# Mutating an antibody Fv against an archaeal DUF3892 protein

The target is a DUF3892 domain-containing protein from Archaea.

Target sequence: MTDKWADYLISAVKYNEKKYHIIKVRSHEDIGDKVGPSFEESRKTVVSNLKKGKTYCTIIMKEKWTKGAPIKIVQINGKEFIKTYSNNKEEDNLGELQEL

Starting Fv, numbered sequentially along each chain: VH: QVQLKESGPGLVAPSQSLSITCTVSGFSLTSYGVHWVRQPPGKGLEWLGVIDDRGDTVYNSALMSRLSINRDNSKSQVFLKLNSLQTDDTAIYYCARDKPPHPLVIEYWGQGTLVTVSA VL: DIQMTQSPASLSASVGETVTITCRASENVYKRLAWYQHKQGKSPQLLVYNTDKLEEGVPSRFSGSGSGTQFSLKINSLQPEDFGSYYCQHDFGEKPTFGGGTKLEIK

Computed backbone of the complex, before any changes:
Amino acid sequence: MTDKWADYLISAVKYNEKKYHIIKVRSHEDIGDKVGPSFEESRKTVVSNLKKGKTYCTIIMKEKWTKGAPIKIVQINGKEFIKTYSNNKEEDNLGELQEL
Amino acid sequence: QVQLKESGPGLVAPSQSLSITCTVSGFSLTSYGVHWVRQPPGKGLEWLGVIDDRGDTVYNSALMSRLSINRDNSKSQVFLKLNSLQTDDTAIYYCARDKPPHPLVIEYWGQGTLVTVSA
Amino acid sequence: DIQMTQSPASLSASVGETVTITCRASENVYKRLAWYQHKQGKSPQLLVYNTDKLEEGVPSRFSGSGSGTQFSLKINSLQPEDFGSYYCQHDFGEKPTFGGGTKLEIK
């Protein structure tokens, strides 16, 4: 089937030292029937793609790539964050991913 | 051949609970989210909530104290429950499938079932 | 929650005319906007998603445009089957909301 989980998939993340801000991620294009080759991209690129209407979700390798949670922009007190779960914390949070 | 079909009670008294079953075919509930939307007579569409492919739910803020959505994947069924009914809960109720990779866009709709809340 | 304001509430037009329906969001929803058609006695049908992407099977006389808080649905050369109600819906964040609808009637 050609149904994608998202336009892009994130398998790993690098946060800043204090862990509240994403520096970069390891992304893959969702090819439909498989996870595409990895590439790194900045937080800025992820946010730009989300604003253009591209979709992202996390993926986790167990026996095979497993779909994680959708990634969204959340506005808190006028600031933008990217998260898989909405809360009131002013921080990026993509859940439990491998650290770059 | 994606199909969704709502089955509800038709007529329900105020203060009671509404239960509607959405039976789906042509897709797996573990691969797609299912939304609930209603339309009161003479009014527009109102989004009620969603249960996603992982089984996580999000509800309309105005209704979340009275509303629950559950599913049984093995029976290909999604359930809507709305408690403490009032007459303004009268509406046609739809279940509908999402459009991956856009989980909040609704692609396929059921036929709808009319629920009337009246004494 | 994000409110969607749709205008006009109703509109009369003749077959062959071109009409435009507008939708305003109370907050920036970027390109995350869909349009639905709802004919009396039938279920709603997706027309456009992500502002300007046509759903498969939807005639090319339908087009969407906009971004941010202002969006439009344009229907070129109206056909008899195009009369009915139209709804915008944002899909930004977690909780989508619909506009109030536009009833398109034959003149």
């Amino acid at each position: 089937m050609t149904d994608k989980w998202a336009d892009y998939l994130i398998s790993a993340v690098k946060y800043n030292e204090k862990k509240y801000h994403i520096i970069k991620v390891r992304s893959h294009e969702d090819i439909g029937d498989k996870v595409g080759p990895s590439f790194e991209e900045s937080r800025k690129t992820v946010v730009s793609n989300l604003k253009k209407g591209k979709t992202y979700c996390t993926i986790i390798m167990k026996e095979k790539w497993t779909k994680g949670a959708p990634i969204k922009i959340v506005q808190i007190n006028g600031k933008e964050f990217i998260k898989t779960y909405s809360n009131n914390k002013e921080e990026d949070n993509l859940g439990e991913l491998q650290e770059l | 051949q994606v199909q969704l079909k709502e089955s509800g009670p038709g007529l329900v008294a105020p203060s009671q609970s509404l239960s509607i079953t959405c039976t789906v075919s042509g897709f797996s509930l573990t691969s797609y989210g299912v939304h609930w939307v209603r339309q009161p007579p003479g009014k527009g569409l109102e989004w009620l909530g969603v249960i996603d492919d992982r089984g996580d739910t999000v509800y309309n803020s105005a209704l979340m104290s009275r509303l629950s959505i559950n599913r049984d994947n093995s029976k290909s069924q999604v359930f809507l429950k709305l408690n403490s009914l009032q007459t303004d809960d009268t509406a046609i109720y739809y279940c509908a499938r999402d459009k991956p990779p856009h989980p909040l866009v609704i692609e396929y709709w059921g036929q709808g079932t009319l629920v009337t809340v009246s004494a | 929650d994000i409110q969607m304001t749709q205008s006009p509430a109703s509109l009369s037009a003749s077959v062959g005319e071109t009409v435009t329906i507008t939708c305003r969001a109370s907050e920036n929803v970027y390109k995350r906007l869909a349009w639905y058609q709802h004919k009396q006695g039938k279920s709603p049908q997706l027309l456009v998603y992500n502002t300007d992407k046509l759903e498969e099977g939807v005639p090319s006389r339908f087009s969407g445009s906009g971004s941010g808080t202002q969006f439009s649905l344009k229907i070129n050369s109206l056909q008899p089957e195009d009369f009915g109600s139209y709804y915008c819906q944002h899909d930004f964040g977690e909780k989508p909301t619909f506009g109030g609808g536009t009833k398109l009637e034959i003149k």

All structures and binding effects described here are computed predictions, not measurements.

## Light N50R

What happens when arginine replaces light N50 in CDR-L2?

Prediction: Computed binding goes down sharply, so the starting design remains the incumbent, the best so far. The asparagine rests against target G53, whereas the mutant has no reliable pose. A long, charged side chain may not fit so close to the target's backbone.

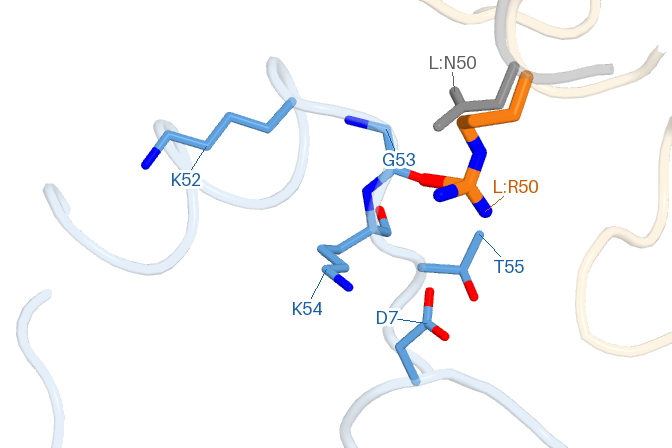
Light N50R near target K52, G53 and K54, with the old side chain gray, the new one orange and target residues blue. The close-ups each come from a single predicted structure, whose polar contacts are dashed; a bond that most other predictions lack is treated as absent in the text.

## Light Y30R

How does arginine fare in place of light Y30 in CDR-L1?

Prediction: The mutation is predicted to be strongly deleterious and is dropped. The tyrosine lies against target K51 and hydrogen-bonds to target E80. Arginine could in principle pair with that glutamate, but the mutant cannot be placed with confidence. Losing the ring and adding positive charge beside a lysine may both contribute.

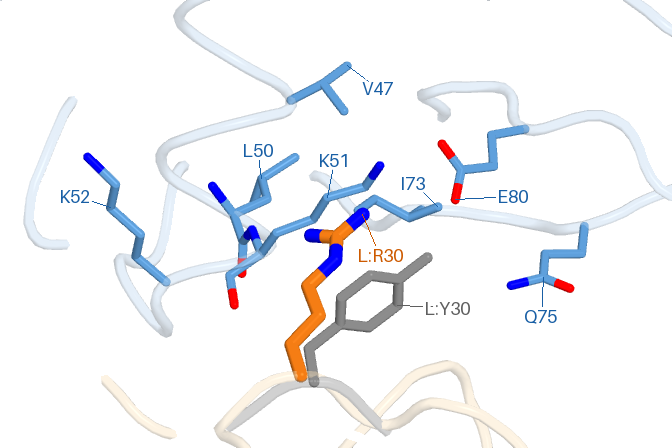
Light Y30R, laid onto the earlier design's pose, near target K51, I73, Q75 and E80.

## Heavy P100R

What does exchanging heavy P100 for arginine do in CDR-H3?

Prediction: Computed binding goes up greatly, and this mutant becomes the incumbent. Proline only grazes target K4. Arginine lies along target D3, K4 and W5 and hydrogen-bonds to the backbone of D3 and K4, so its reach and hydrogen-bond donors probably explain the gain. Elsewhere, light Y30 gains contact with target I73, while light R32 loses its hydrogen bond to the backbone of target L50.

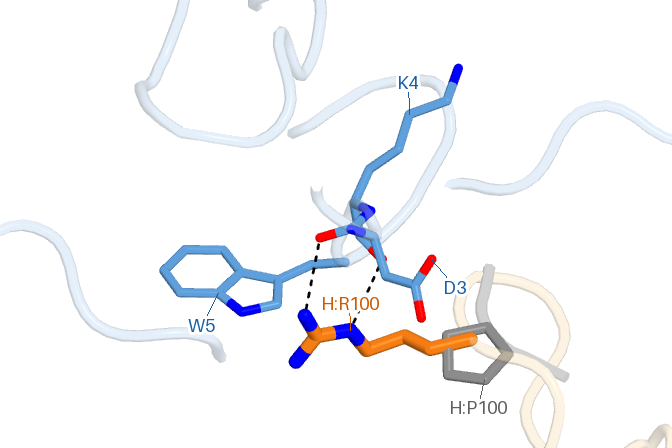
Heavy P100R beside target D3, K4 and W5.

## Light F92W

Does a larger ring, tryptophan for light F92 in CDR-L3, change anything?

Prediction: The mutation is predicted to be neutral, and the incumbent stays. Tryptophan packs against target I73, which phenylalanine only brushes, and light E94 gains a hydrogen bond to target S86. Losses may offset this: light Y30 lets go of target I73 and Q75, and light R32 loses its hydrogen bond to the backbone of target G53.

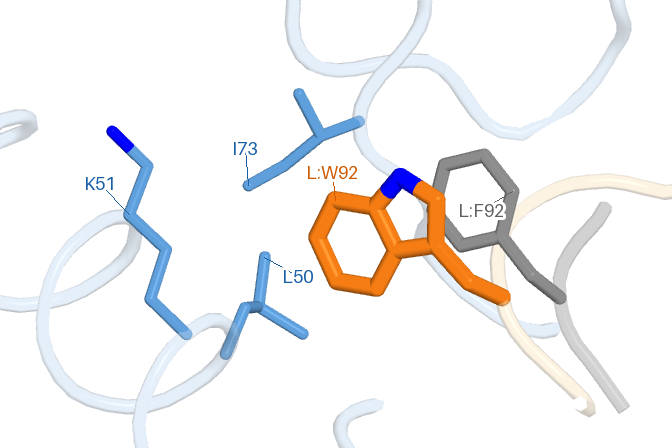
Light F92W with target L50, K51 and I73.

## Light G93Y

What if light G93 in CDR-L3 becomes tyrosine?

Prediction: Computed binding goes down, so glycine stays. Glycine has no steady target contact, and tyrosine merely skims target I73. Light E94 gains a hydrogen bond to target S86, but heavy Y32 loses its packing against target D3, and light Y30 its contacts with target I73 and Q75. The added bulk seems to disturb more than it contributes.

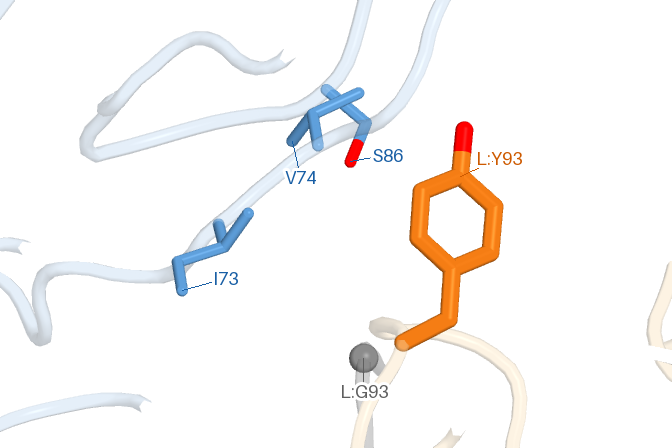
Light G93Y with target I73, V74 and S86.

## Heavy P101G

How does CDR-H3 respond to glycine in place of heavy P101?

Prediction: Computed binding falls steeply, and the mutation is discarded. Proline sits against target A6, while the glycine mutant yields no trustworthy complex. Removing the ring takes away a packing surface and probably loosens the loop that presents heavy R100.

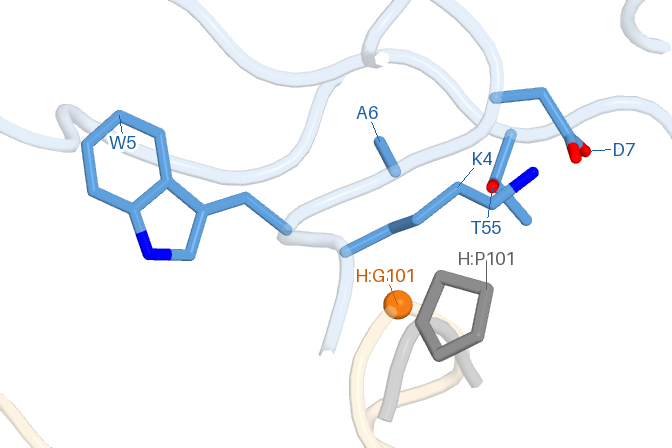
Heavy P101G near target K4, A6 and T55.

## Heavy R97H

What is the effect of histidine at heavy R97 in CDR-H3?

Prediction: Computed binding is essentially unchanged, and the incumbent keeps its arginine. That side chain scarcely reaches target D3, and histidine makes no lasting contact. Light Y30 also loses its packing against target I73. Both contacts appear to be marginal.

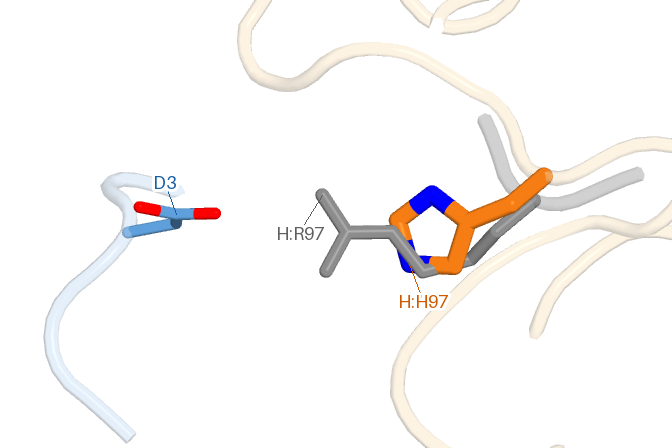
Heavy R97H with target D3.

## Light Y30L

What follows when leucine replaces light Y30?

Prediction: This mutation is predicted to be severely deleterious and is not kept. In the incumbent, tyrosine packs against target K51 and I73 and hydrogen-bonds to target Q75 and E80. The mutant's pose is uncertain, but leucine is shorter and has no hydroxyl, which suggests that hydrophobicity alone is insufficient here.

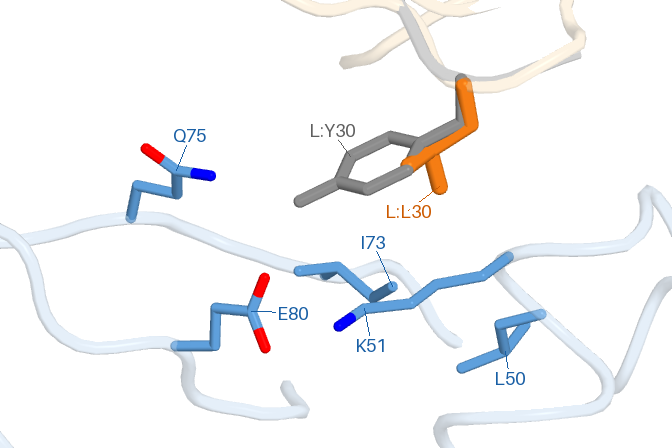
Light Y30L, overlaid on the earlier design's pose, with target K51, I73, Q75 and E80.

## Heavy R100N

How does asparagine compare with the arginine now at heavy position 100?

Prediction: Computed binding goes far down, so arginine remains. It spans target D3, K4 and W5 and bonds to the backbone there, whereas asparagine gives no dependable pose. Asparagine can also donate hydrogen bonds, so length, positive charge or both probably matter.

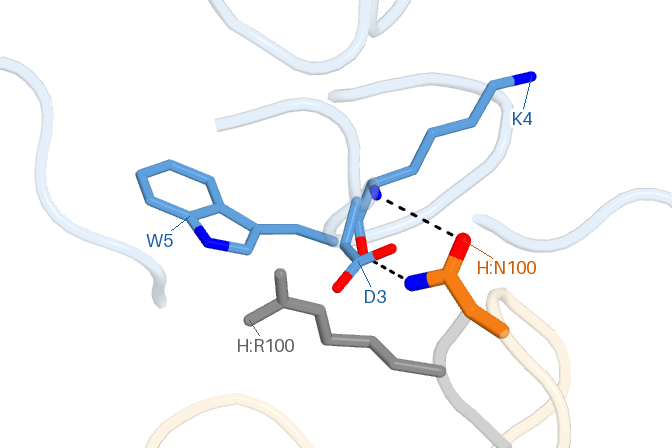
Heavy R100N beside target D3, K4 and W5.

## Light F92E

What does glutamate do in place of light F92?

Prediction: It is predicted to be highly deleterious, and phenylalanine stays. The ring's faint contact with target I73 hardly explains so large a loss, and the mutant cannot be reliably positioned. Since tryptophan is tolerated, this site may favor an aromatic ring over a charge beside the nonpolar isoleucine.

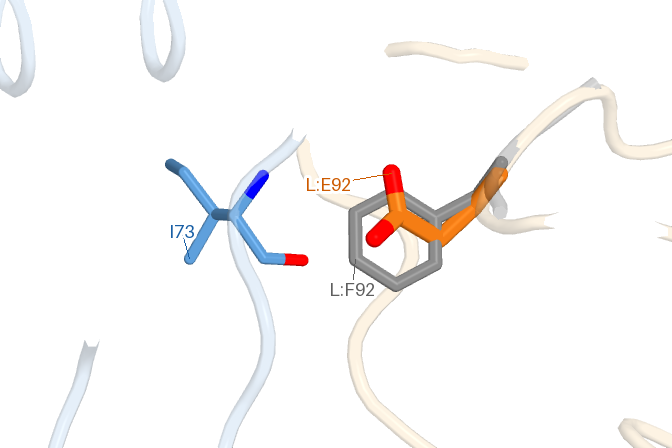
Light F92E, laid onto the earlier design's pose, next to target I73.

## Light Y30K

Where does lysine at light Y30 leave the design?

Prediction: Computed binding drops heavily, and the incumbent stands. Tyrosine engages target K51, I73, Q75 and E80, while lysine produces no convincing pose. Together with arginine and leucine, this suggests that neither positive charge nor aliphatic bulk replaces a flat ring tipped with a hydroxyl.

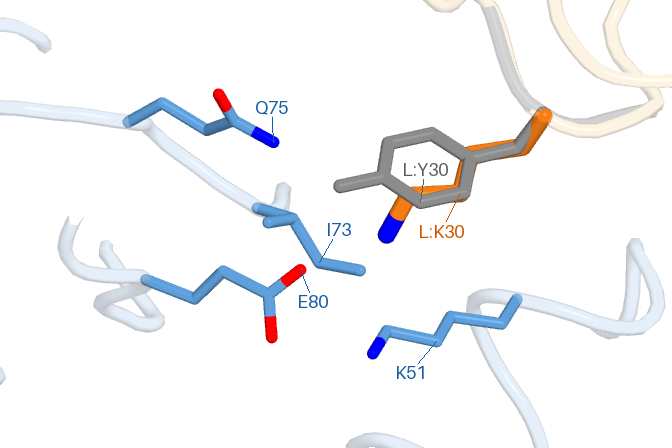
Light Y30K, superimposed on the earlier design's pose, with target K51, I73, Q75 and E80.

## Light R32G

What comes of trimming light R32 in CDR-L1 to glycine?

Prediction: The mutation is predicted to be strongly deleterious and is set aside. Arginine packs against target G53 and hydrogen-bonds to the backbone of target G53 and K54. Glycine has no side chain to do this, which may be why the mutant's placement is uncertain.

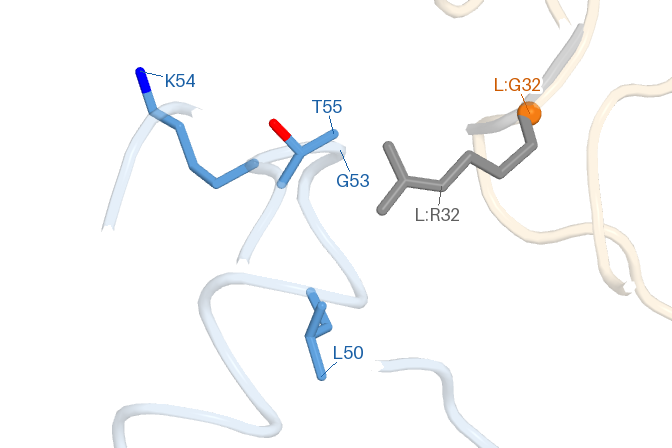
Light R32G near target L50, G53, K54 and T55.

## Heavy E107D

What happens when heavy E107 in CDR-H3 is shortened to aspartate?

Prediction: The mutation is predicted to be beneficial and joins heavy P100R in the incumbent. Neither acid steadily touches the target, so the effect is probably indirect. Heavy P103 now packs against target P70, and light N50 hydrogen-bonds to the backbone of target G53, perhaps because the loops settle differently.

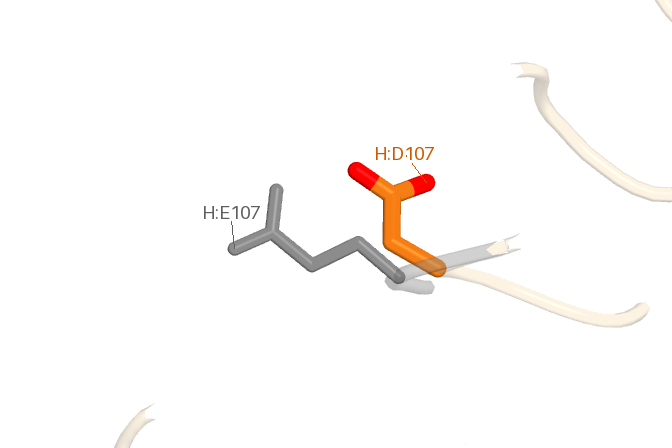
Heavy E107D, with no target residue close enough to be drawn.

## Light G93Y with heavy D107

How does tyrosine at light G93 behave in the new incumbent?

Prediction: Computed binding again goes down, and glycine is retained. Glycine here just brushes target K72. Tyrosine hydrogen-bonds to the backbone of target Q75, and light E94 gains a bond to target S86, but light N50 loses its bond to target G53. Losses in both backgrounds suggest that the loop benefits from glycine's small size or backbone freedom.

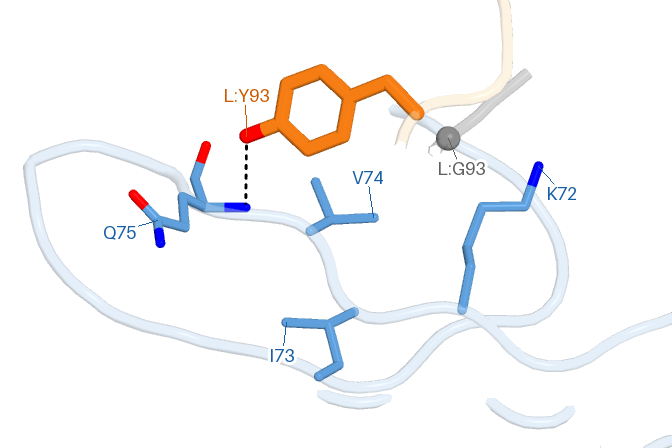
Light G93Y with target K72, I73, V74 and Q75.

## Light K31V

What does valine do in place of light K31 in CDR-L1?

Prediction: Computed binding goes up, making this mutant the incumbent. Both side chains rest against target K52, and light Y30 loses its hydrogen bond to target Q75, so the contacts alone do not explain the gain. Valine plausibly preserves packing while removing repulsion between lysines.

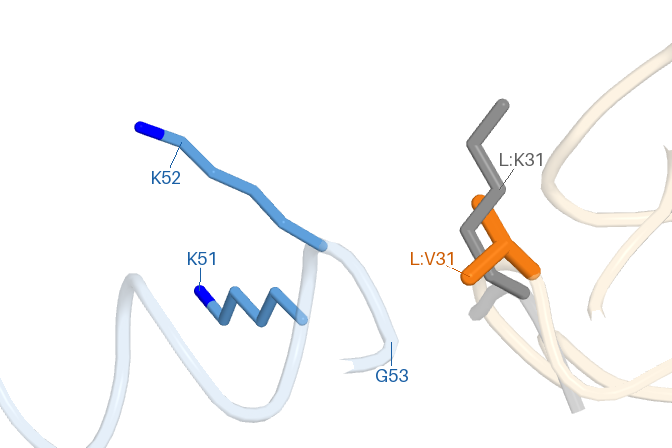
Light K31V beside target K51, K52 and G53.

## Heavy P100R, heavy E107D and light K31V together

The best design carries these three mutations. Its computed binding is far above that of the start, and its interface is modelled with confidence.

Final sequence: VH: QVQLKESGPGLVAPSQSLSITCTVSGFSLTSYGVHWVRQPPGKGLEWLGVIDDRGDTVYNSALMSRLSINRDNSKSQVFLKLNSLQTDDTAIYYCARDKRPHPLVIDYWGQGTLVTVSA VL: DIQMTQSPASLSASVGETVTITCRASENVYVRLAWYQHKQGKSPQLLVYNTDKLEEGVPSRFSGSGSGTQFSLKINSLQPEDFGSYYCQHDFGEKPTFGGGTKLEIK

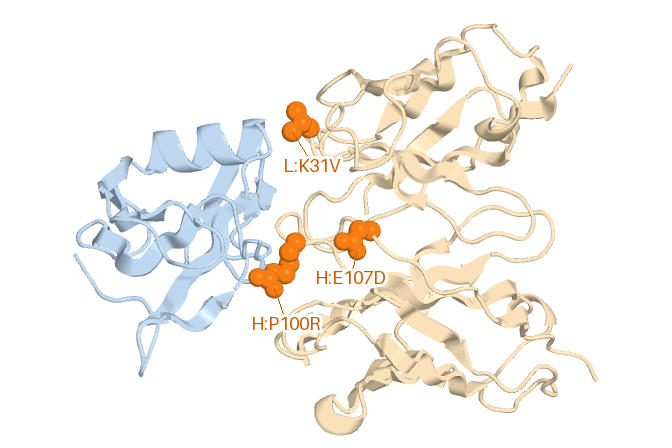
The whole final complex, with the target pale blue, the binder pale orange and side chains that differ from the start as orange spheres.

What does this target want from a binder?

On the heavy chain, the predictions favor a long hydrogen-bond donor, R100, at the backbone of target D3 and K4, and a rigid P101 against target A6. Aspartate is preferred at heavy 107, apparently indirectly.

On the light chain, they favor tyrosine at 30 for target K51 and E80, uncharged valine at 31 beside target K52, compact asparagine at 50 against target G53, an aromatic ring at 92 by target I73, and glycine at 93. Light R32 is strongly preferred to glycine, although it is not among the final model's main contacts.

Other modelled contacts remain untested by mutation: heavy Y32 with target D3, heavy D53 with target K67, heavy R54 with target G68 and A69, and light E94 with target K72 and S86.

The predictions disfavor shortening heavy R100, putting glycine at heavy 101, removing the ring of light Y30, placing an acid at light 92, and adding bulk at light 50 or 93, even where it brings a new hydrogen bond.